# Computed substitutions in a nanobody against a phosphatase-like domain

The target is the beta-lactamase hydrolase-like protein phosphatase-like domain-containing protein from Cyanobacteriota.

Target sequence: MFKNITENLAVGSITDVETLTEIQEKGYKTLIDLCPLAEGNKLDEATMKNLGFDYVSIPVSMQTLNQQTLNSFITAVKESSQPIYTRCASGLRASVFTLITLAMQEHWTEEKYQREFNTLGLQHKPNCPLADFAHTCLTE

Starting nanobody, numbered sequentially along the chain: EVQLVESGGGQVETGGSLRLSCQASGSTDSIAAHAWFRQRPGKEREFVATIRWSDGKTTYGSSVKGRFTISRDNAKSTVYLQMNSLKPEDTAVYYCYAPDEFSDSWGQGTQVTVSS

Backbone model:
């Protein structure tokens, strides 16, 4: 999965080096990796730097799904060289974190957030902690 | 639901070897990786190794790289941790772990004790 959210922000689930090389050659400067190490899908930092990315690791799991992790992500998006590709295992965490960041910056309603989420072709599982987290962030 | 059962723990002298096993049962179709964690006395759980189910890619914690090897047997739904050149610092309860994106499965743990 590779989906543009804005001209400068993309999200997805790309893992293979060949496709990541193509993303870098399109001009993407920063790769934000939300995969925890134990999940087995975390990219190798040295390999990503050798491809030409600025590599940022912000692990998102059951244990780190919180405001502090979201704040780290928001800071990384603000301070990193654009365009930015944010990825996880399915693209769901990457999409939610990116959309929350935009919703906060642009003062979206939760209805607008949900419309933007729906355009990505992703679905939350029943009782998804990530959906609950997004709702909490957007109602403050 | 996934159930994980560790085995192969015990006592071994410094420089020795042990092989841990983790057998998975239940709804294993969605498991993307199998991992080992350990908890040393008075410490938090720490990452040891992971193996990705789709292609067998392995990743190791820095303290065990070169000494430990994670492997799998798909036919037996079993993951192994071969621990060589054991040190007293490797004394811990070792846990099998099967992460799913927002759903975790942990084994009950197996004790490894490395004596001087």

Every structure and every binding outcome below is a computer prediction; nothing here has been measured.

**Mutant 1.** A35Q/F102Y/S103F changes one CDR1 residue and two neighbors in CDR3. In the parent, here the starting design, Phe102 lies against the target's Ser61, Met62, Leu65, Arg93, Pro129 and Leu130. Ala35 only grazes the target's Ala38, and Ser103 only grazes Met62. For A35Q/F102Y/S103F, the model expects binding to fall sharply, so the parent stays. It offers no reliable pose, so new contacts cannot be read. Two of the edits add bulk and one adds a hydroxyl to a ring in greasy surroundings; any of these may be at fault, and the mutant cannot say which.

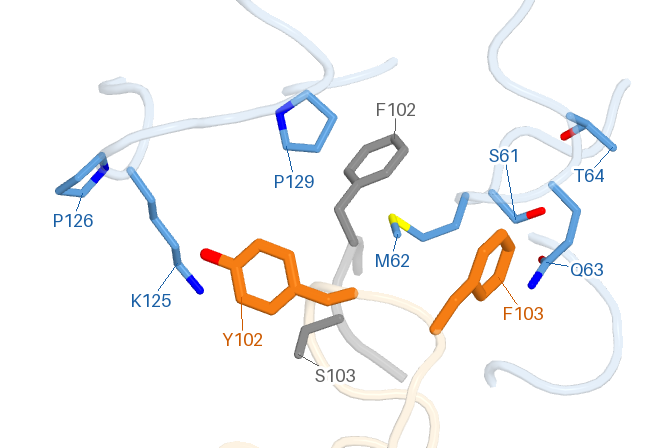
Close-up of F102Y and S103F, with the old side chains gray, the new ones orange and the target's residues blue, including Met62, Lys125 and Pro129; the mutant is laid onto the parent's pose. These views use one predicted model apiece and draw its polar contacts as dashes; the description keeps to bonds found in a majority of the models.

**Mutant 2.** R52V replaces a long, charged CDR2 side chain with a short, greasy one. In the parent, Arg52 hydrogen-bonds to the backbone of the target's Gly40. With R52V, the binder likely ranks above the parent in predicted binding, and it becomes the new parent. Val52 gives up the hydrogen bond and rests against Gly40 instead. A compact nonpolar side chain probably suits this glycine better than a large charged one, even at the price of a polar contact.

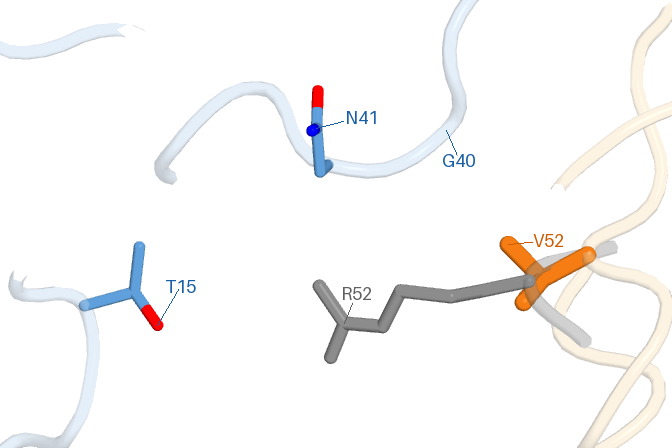
Close-up of R52V beside the target's Thr15, Gly40 and Asn41.

**Mutant 3.** A33V/T50I/E101L touches all three CDRs. In the parent, Ala33 lightly brushes the target's Ala38 and Glu39, while Thr50 sits against Ala38 and hydrogen-bonds to its backbone. Glu101 forms a salt bridge with the target's Arg93 and hydrogen-bonds to Ser90, including its backbone. As far as binding the target goes, A33V/T50I/E101L is predicted to be strongly detrimental, and the parent stays. No dependable pose comes with it. Leucine cannot pair with Arg93 and isoleucine has no hydroxyl, so lost polar contacts are a plausible cause, though the three edits cannot be separated.

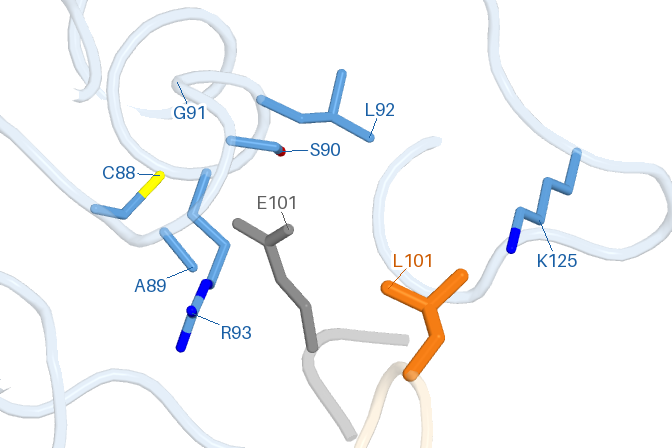
Close-up of E101L near the target's Ser90 and Arg93, with the mutant laid onto the parent's pose.

**Mutant 4.** A33M/E101L leaves Thr50 alone, puts a longer side chain at CDR1 position 33 and again swaps the CDR3 acid for leucine. The old residues are as before: Ala33 brushing the target's Ala38 and Glu39, Glu101 holding Arg93 and Ser90. For A33M/E101L, the model expects binding to fall sharply, and the parent stays. The pose is again too uncertain to give contacts. Loss of the negative charge facing Arg93 is a likely contributor, but methionine at 33 may share the blame.

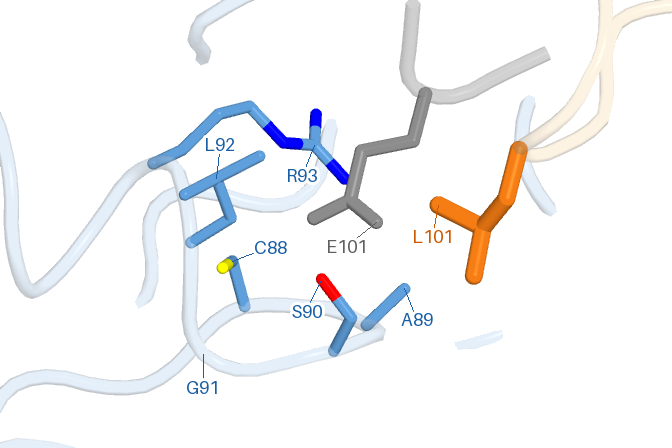
Close-up of E101L by the target's Ser90, Gly91 and Arg93, with the mutant laid onto the parent's pose.

**Mutant 5.** A35N/T59I/D104L spans CDR1, CDR2 and CDR3. In the parent, Ala35 skims the target's Ala38, Thr59 rests on Leu37, and Asp104 lies against Met62 while hydrogen-bonding to Gln63. With A35N/T59I/D104L, the binder likely ranks far below the parent in predicted binding, and the parent stays. The model settles on no firm arrangement of the new side chains. Leucine cannot replace the hydrogen bond to Gln63, and asparagine brings polarity next to an alanine; either could matter, and nothing here isolates one.

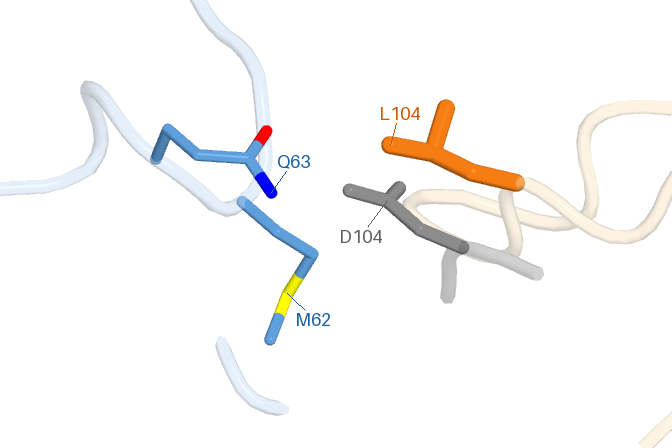
Close-up of D104L with the target's Met62 and Gln63.

**Mutant 6.** E101Y is a single substitution in CDR3, trading an acid for a large aromatic side chain. In the parent, Glu101 makes the salt bridge with the target's Arg93 and the hydrogen bonds to Ser90. As far as binding the target goes, E101Y is predicted to be strongly detrimental, and the parent stays. No trustworthy pose is available for Tyr101. Because nothing else changes, the predicted loss belongs to this position. Tyrosine can still hydrogen-bond but carries no negative charge, which suggests that the charge facing Arg93 is important.

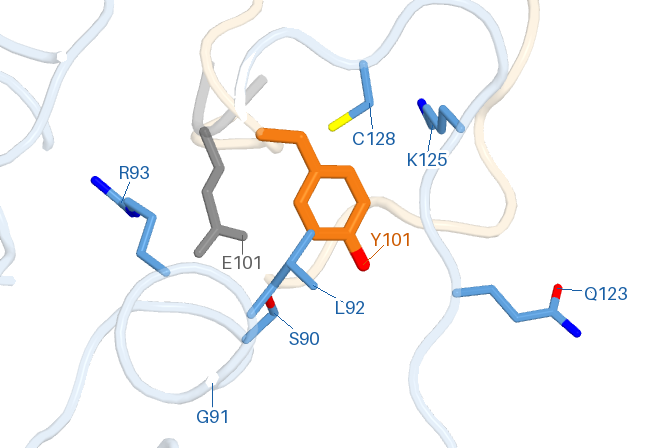
Close-up of E101Y near the target's Ser90, Arg93 and Lys125.

**Mutant 7.** E101A/F102L/D104R alters three CDR3 positions. Glu101 has its polar contacts with the target's Arg93 and Ser90, and Asp104 touches Met62 and hydrogen-bonds to Gln63. Phe102, in the current parent, lies against Leu92, Lys125 and Leu130. For E101A/F102L/D104R, the model expects binding to fall sharply, and the parent stays. The new contacts remain unknown for want of a solid pose. The trio removes two negative charges and adds a positive one, a poor match for a target surface containing Arg93 and Lys125. The share owed to F102L cannot be told.

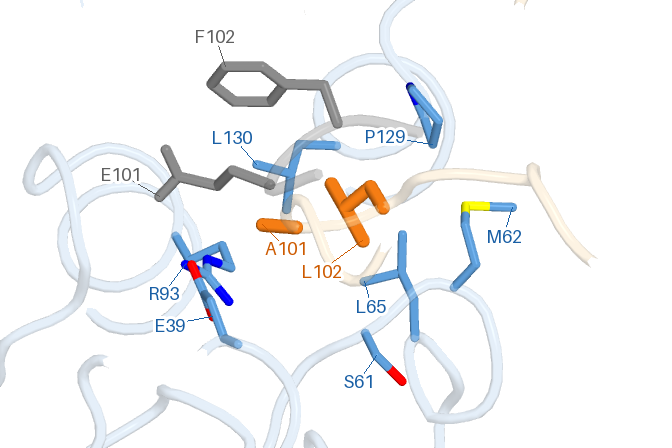
Close-up of E101A and F102L among the target's Met62, Arg93, Pro129 and Leu130.

**Mutant 8.** A33S/K57P/E101Y combines edits in CDR1, CDR2 and CDR3. In the parent, Ala33 makes slight contact with the target's Ala38 and Glu39, Lys57 makes slight contact with Gly40, and Glu101 bonds to Arg93 and Ser90. With A33S/K57P/E101Y, the binder likely ranks far below the parent in predicted binding, and the parent stays. Its pose is not clear enough to interpret. E101Y alone was already predicted to be very costly, so it may account for the result; the effects of A33S and K57P stay hidden.

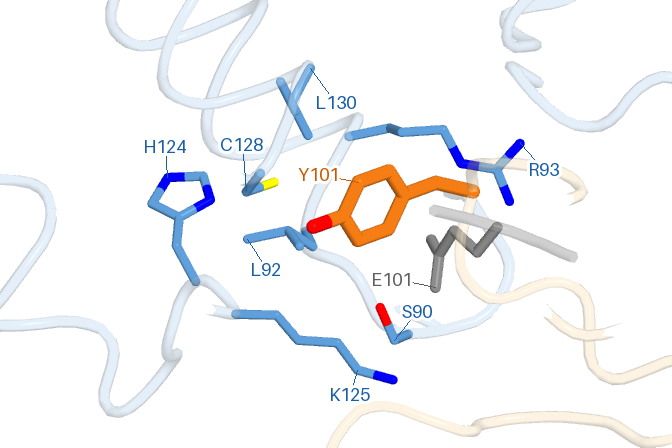
Close-up of E101Y around the target's Ser90, Arg93, Lys125 and Leu130.

**Mutant 9.** T50A is a single substitution in CDR2 that trims threonine to alanine. In the parent, Thr50 rests against the target's Ala38 and hydrogen-bonds to its backbone. As far as binding the target goes, T50A is predicted to be strongly detrimental, and the parent stays. The model gives no pose worth reading for Ala50. Alanine cannot make a side-chain hydrogen bond, so the threonine hydroxyl is probably what this site needs.

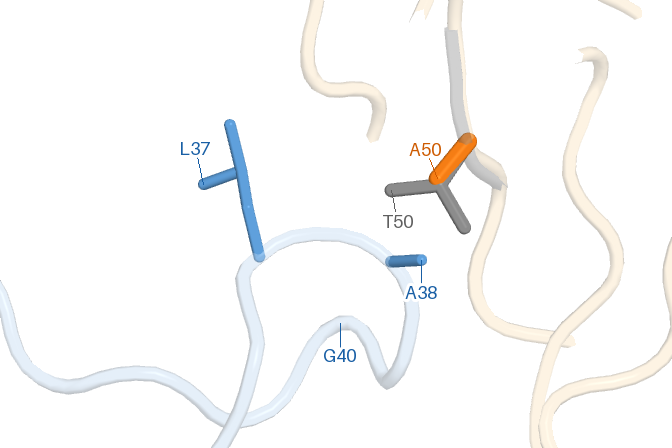
Close-up of T50A beside the target's Leu37, Ala38 and Gly40, with the mutant laid onto the parent's pose.

**Mutant 10.** Y97D/F102G strips two aromatic side chains from CDR3. In the parent, Tyr97 lies against the target's Ala38, and Phe102 against Leu92, Lys125 and Leu130. For Y97D/F102G, the model expects binding to fall sharply, and the parent stays. Without a credible pose, no replacement contacts can be described. Aspartate places a charge near a nonpolar alanine, while glycine has no side chain to offer; both may hurt, and the pair cannot be split.

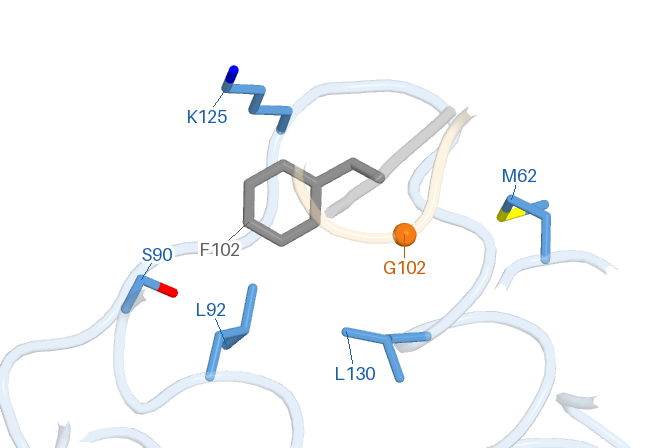
Close-up of F102G near the target's Met62, Leu92, Lys125 and Leu130, with the mutant laid onto the parent's pose.

**Mutant 11.** V52F revisits CDR2 position 52 with a large aromatic ring. In the parent, Val52 sits against the target's Gly40. With V52F, the binder likely ranks far below the parent in predicted binding, and the parent stays. Phe52 has no well-defined pose. Both side chains are nonpolar, so size is the likelier problem: the space by Gly40 seems to accept valine but not a bulky ring.

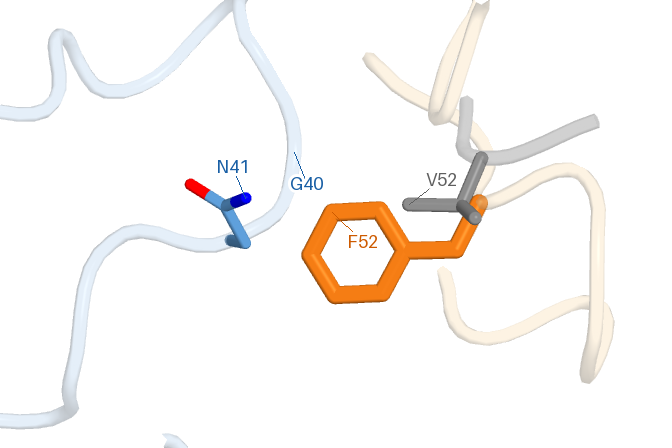
Close-up of V52F beside the target's Gly40 and Asn41.

**Mutant 12.** D100G/F102S makes two CDR3 positions smaller. In the parent, Asp100 has no lasting contact with the target, and Phe102 lies against Leu92, Lys125 and Leu130. As far as binding the target goes, D100G/F102S is predicted to be strongly beneficial, and it becomes the new parent. Ser102 now makes only light contacts, with the target's Met62, Leu92, Lys125, Cys128 and Pro129; Gly100 grazes Met62, and the unchanged Ala35 settles more firmly on Ala38. A small polar residue may fit position 102 better than a ring, but the contacts do not fully explain so large a gain, nor do they divide it between the edits.

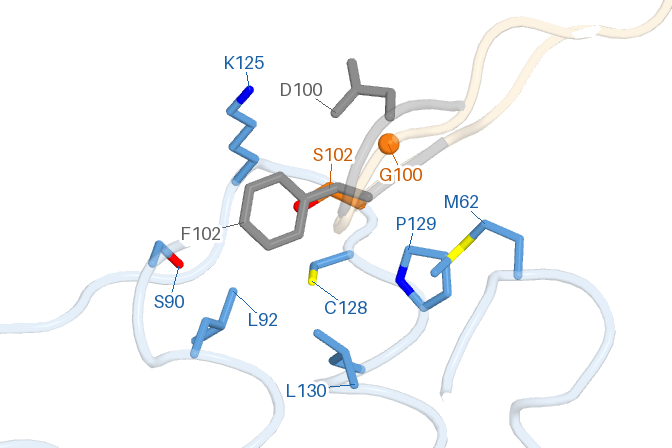
Close-up of D100G and F102S near the target's Met62, Leu92, Lys125 and Cys128.

**Mutant 13.** D104E lengthens an acidic CDR3 side chain without changing its charge. In the parent, Asp104 touches the target's Met62 and hydrogen-bonds to Gln63. For D104E, the model expects binding to hold, and the parent stays. Glu104 keeps the contact with Met62 but loses the hydrogen bond, and Ala35 loses its contact with Ala38. The retained negative charge may help to offset these losses.

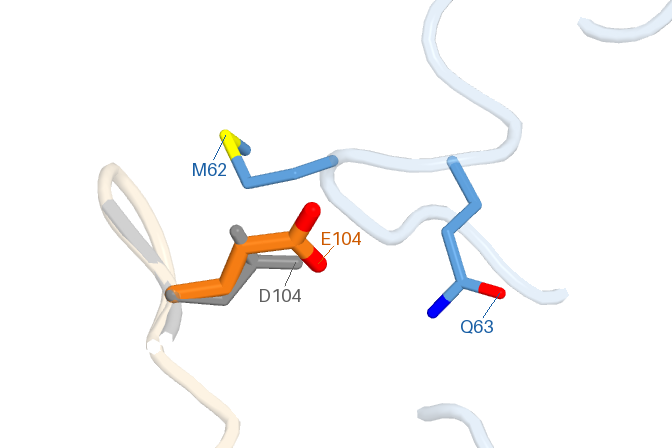
Close-up of D104E with the target's Met62 and Gln63.

**Mutant 14.** T28V/W53I/S102T changes one residue in each CDR. In the parent, neither Thr28 nor Trp53 has a lasting contact with the target, and Ser102 lightly touches Met62, Leu92, Lys125, Cys128 and Pro129. With T28V/W53I/S102T, the binder likely ranks above the parent in predicted binding, and it becomes the new parent. Thr102 now sits against the target's Cys128, while Val28 and Ile53 still make no lasting contact. Threonine's extra methyl group may favor that contact, though the other two edits could also contribute.

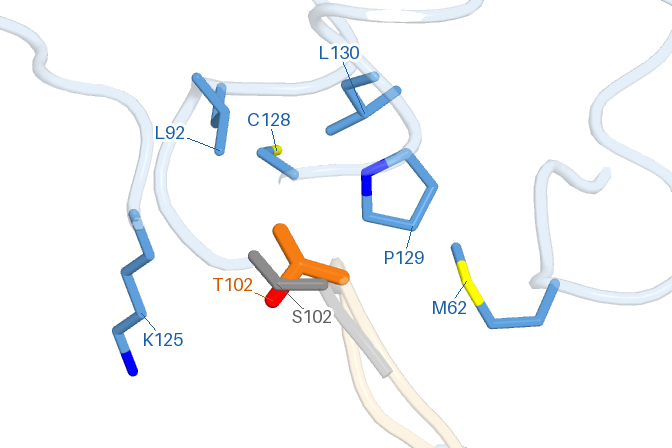
Close-up of S102T around the target's Met62, Lys125, Cys128 and Pro129.

**Mutant 15.** A35S/Y97T/S103T edits CDR1 once and CDR3 twice. In the parent, Ala35 and Tyr97 both lie against the target's Ala38, and Ser103 lightly touches Met62. As far as binding the target goes, A35S/Y97T/S103T is predicted to be detrimental, and the parent stays. Ser35 gains a hydrogen bond to the backbone of Ala38 and Pro99 newly reaches that residue, but Thr97 has no lasting contact, and Thr103 touches Met62 no more than serine did. Losing the tyrosine's broad contact may outweigh the new hydrogen bond.

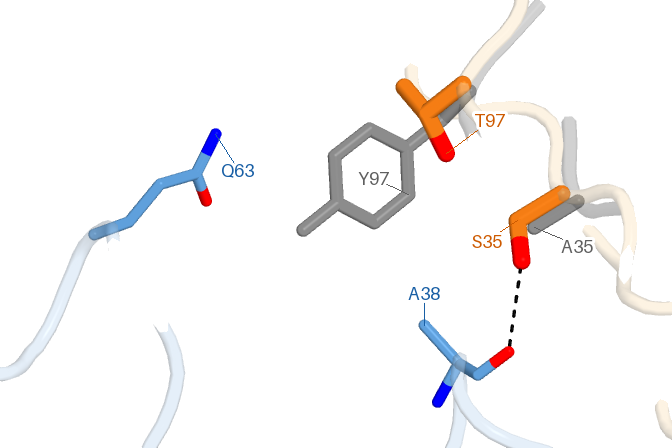
Close-up of A35S and Y97T near the target's Ala38 and Gln63.

The overall best design is therefore mutant 14, which carries T28V, R52V, W53I, D100G and F102T relative to the start. It is predicted to bind far better than the starting design, with a confident modelled interface.

Final sequence: EVQLVESGGGQVETGGSLRLSCQASGSVDSIAAHAWFRQRPGKEREFVATIVISDGKTTYGSSVKGRFTISRDNAKSTVYLQMNSLKPEDTAVYYCYAPGETSDSWGQGTQVTVSS

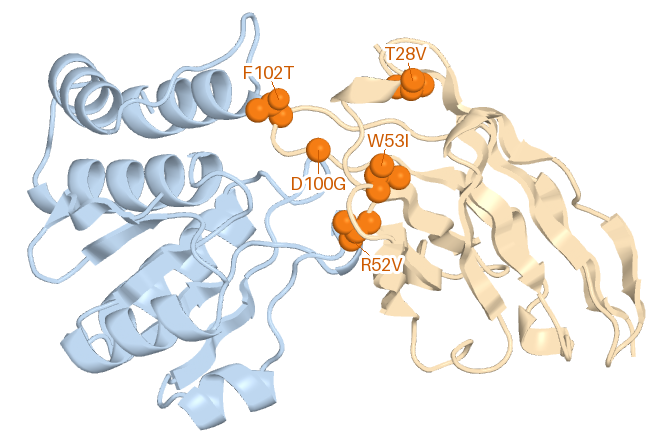
The whole final complex, with the target pale blue, the nanobody pale orange and the side chains that differ from the start shown as orange spheres.

**What this target wants from a binder**

The predictions favor an acid at position 101, facing the target's Arg93 and Ser90. Tyrosine alone is predicted to be very costly there, and every combination that replaces the glutamate also falls. Position 50 favors threonine, whose side chain both touches Ala38 and hydrogen-bonds to its backbone; alanine alone loses heavily. Position 52, beside Gly40, favors a small nonpolar residue: valine is preferred to arginine, and phenylalanine is strongly disfavored.

Position 102 seems to favor a small polar side chain near Cys128, first serine and then threonine, but both arrived with other edits, so this lesson is tentative. Position 104 tolerates either acid next to Met62 and Gln63; leucine and arginine appear only in failing combinations. Around Ala38, the predictions favor keeping Tyr97 and a small residue at 35, with the same caution about combined edits. The evidence on positions 28, 33, 53, 57, 59, 100 and 103 does not isolate any one effect.

Above all, the predictions advise against giving up the negative charge opposite Arg93, removing the hydroxyl at position 50, or crowding Gly40 with a large ring.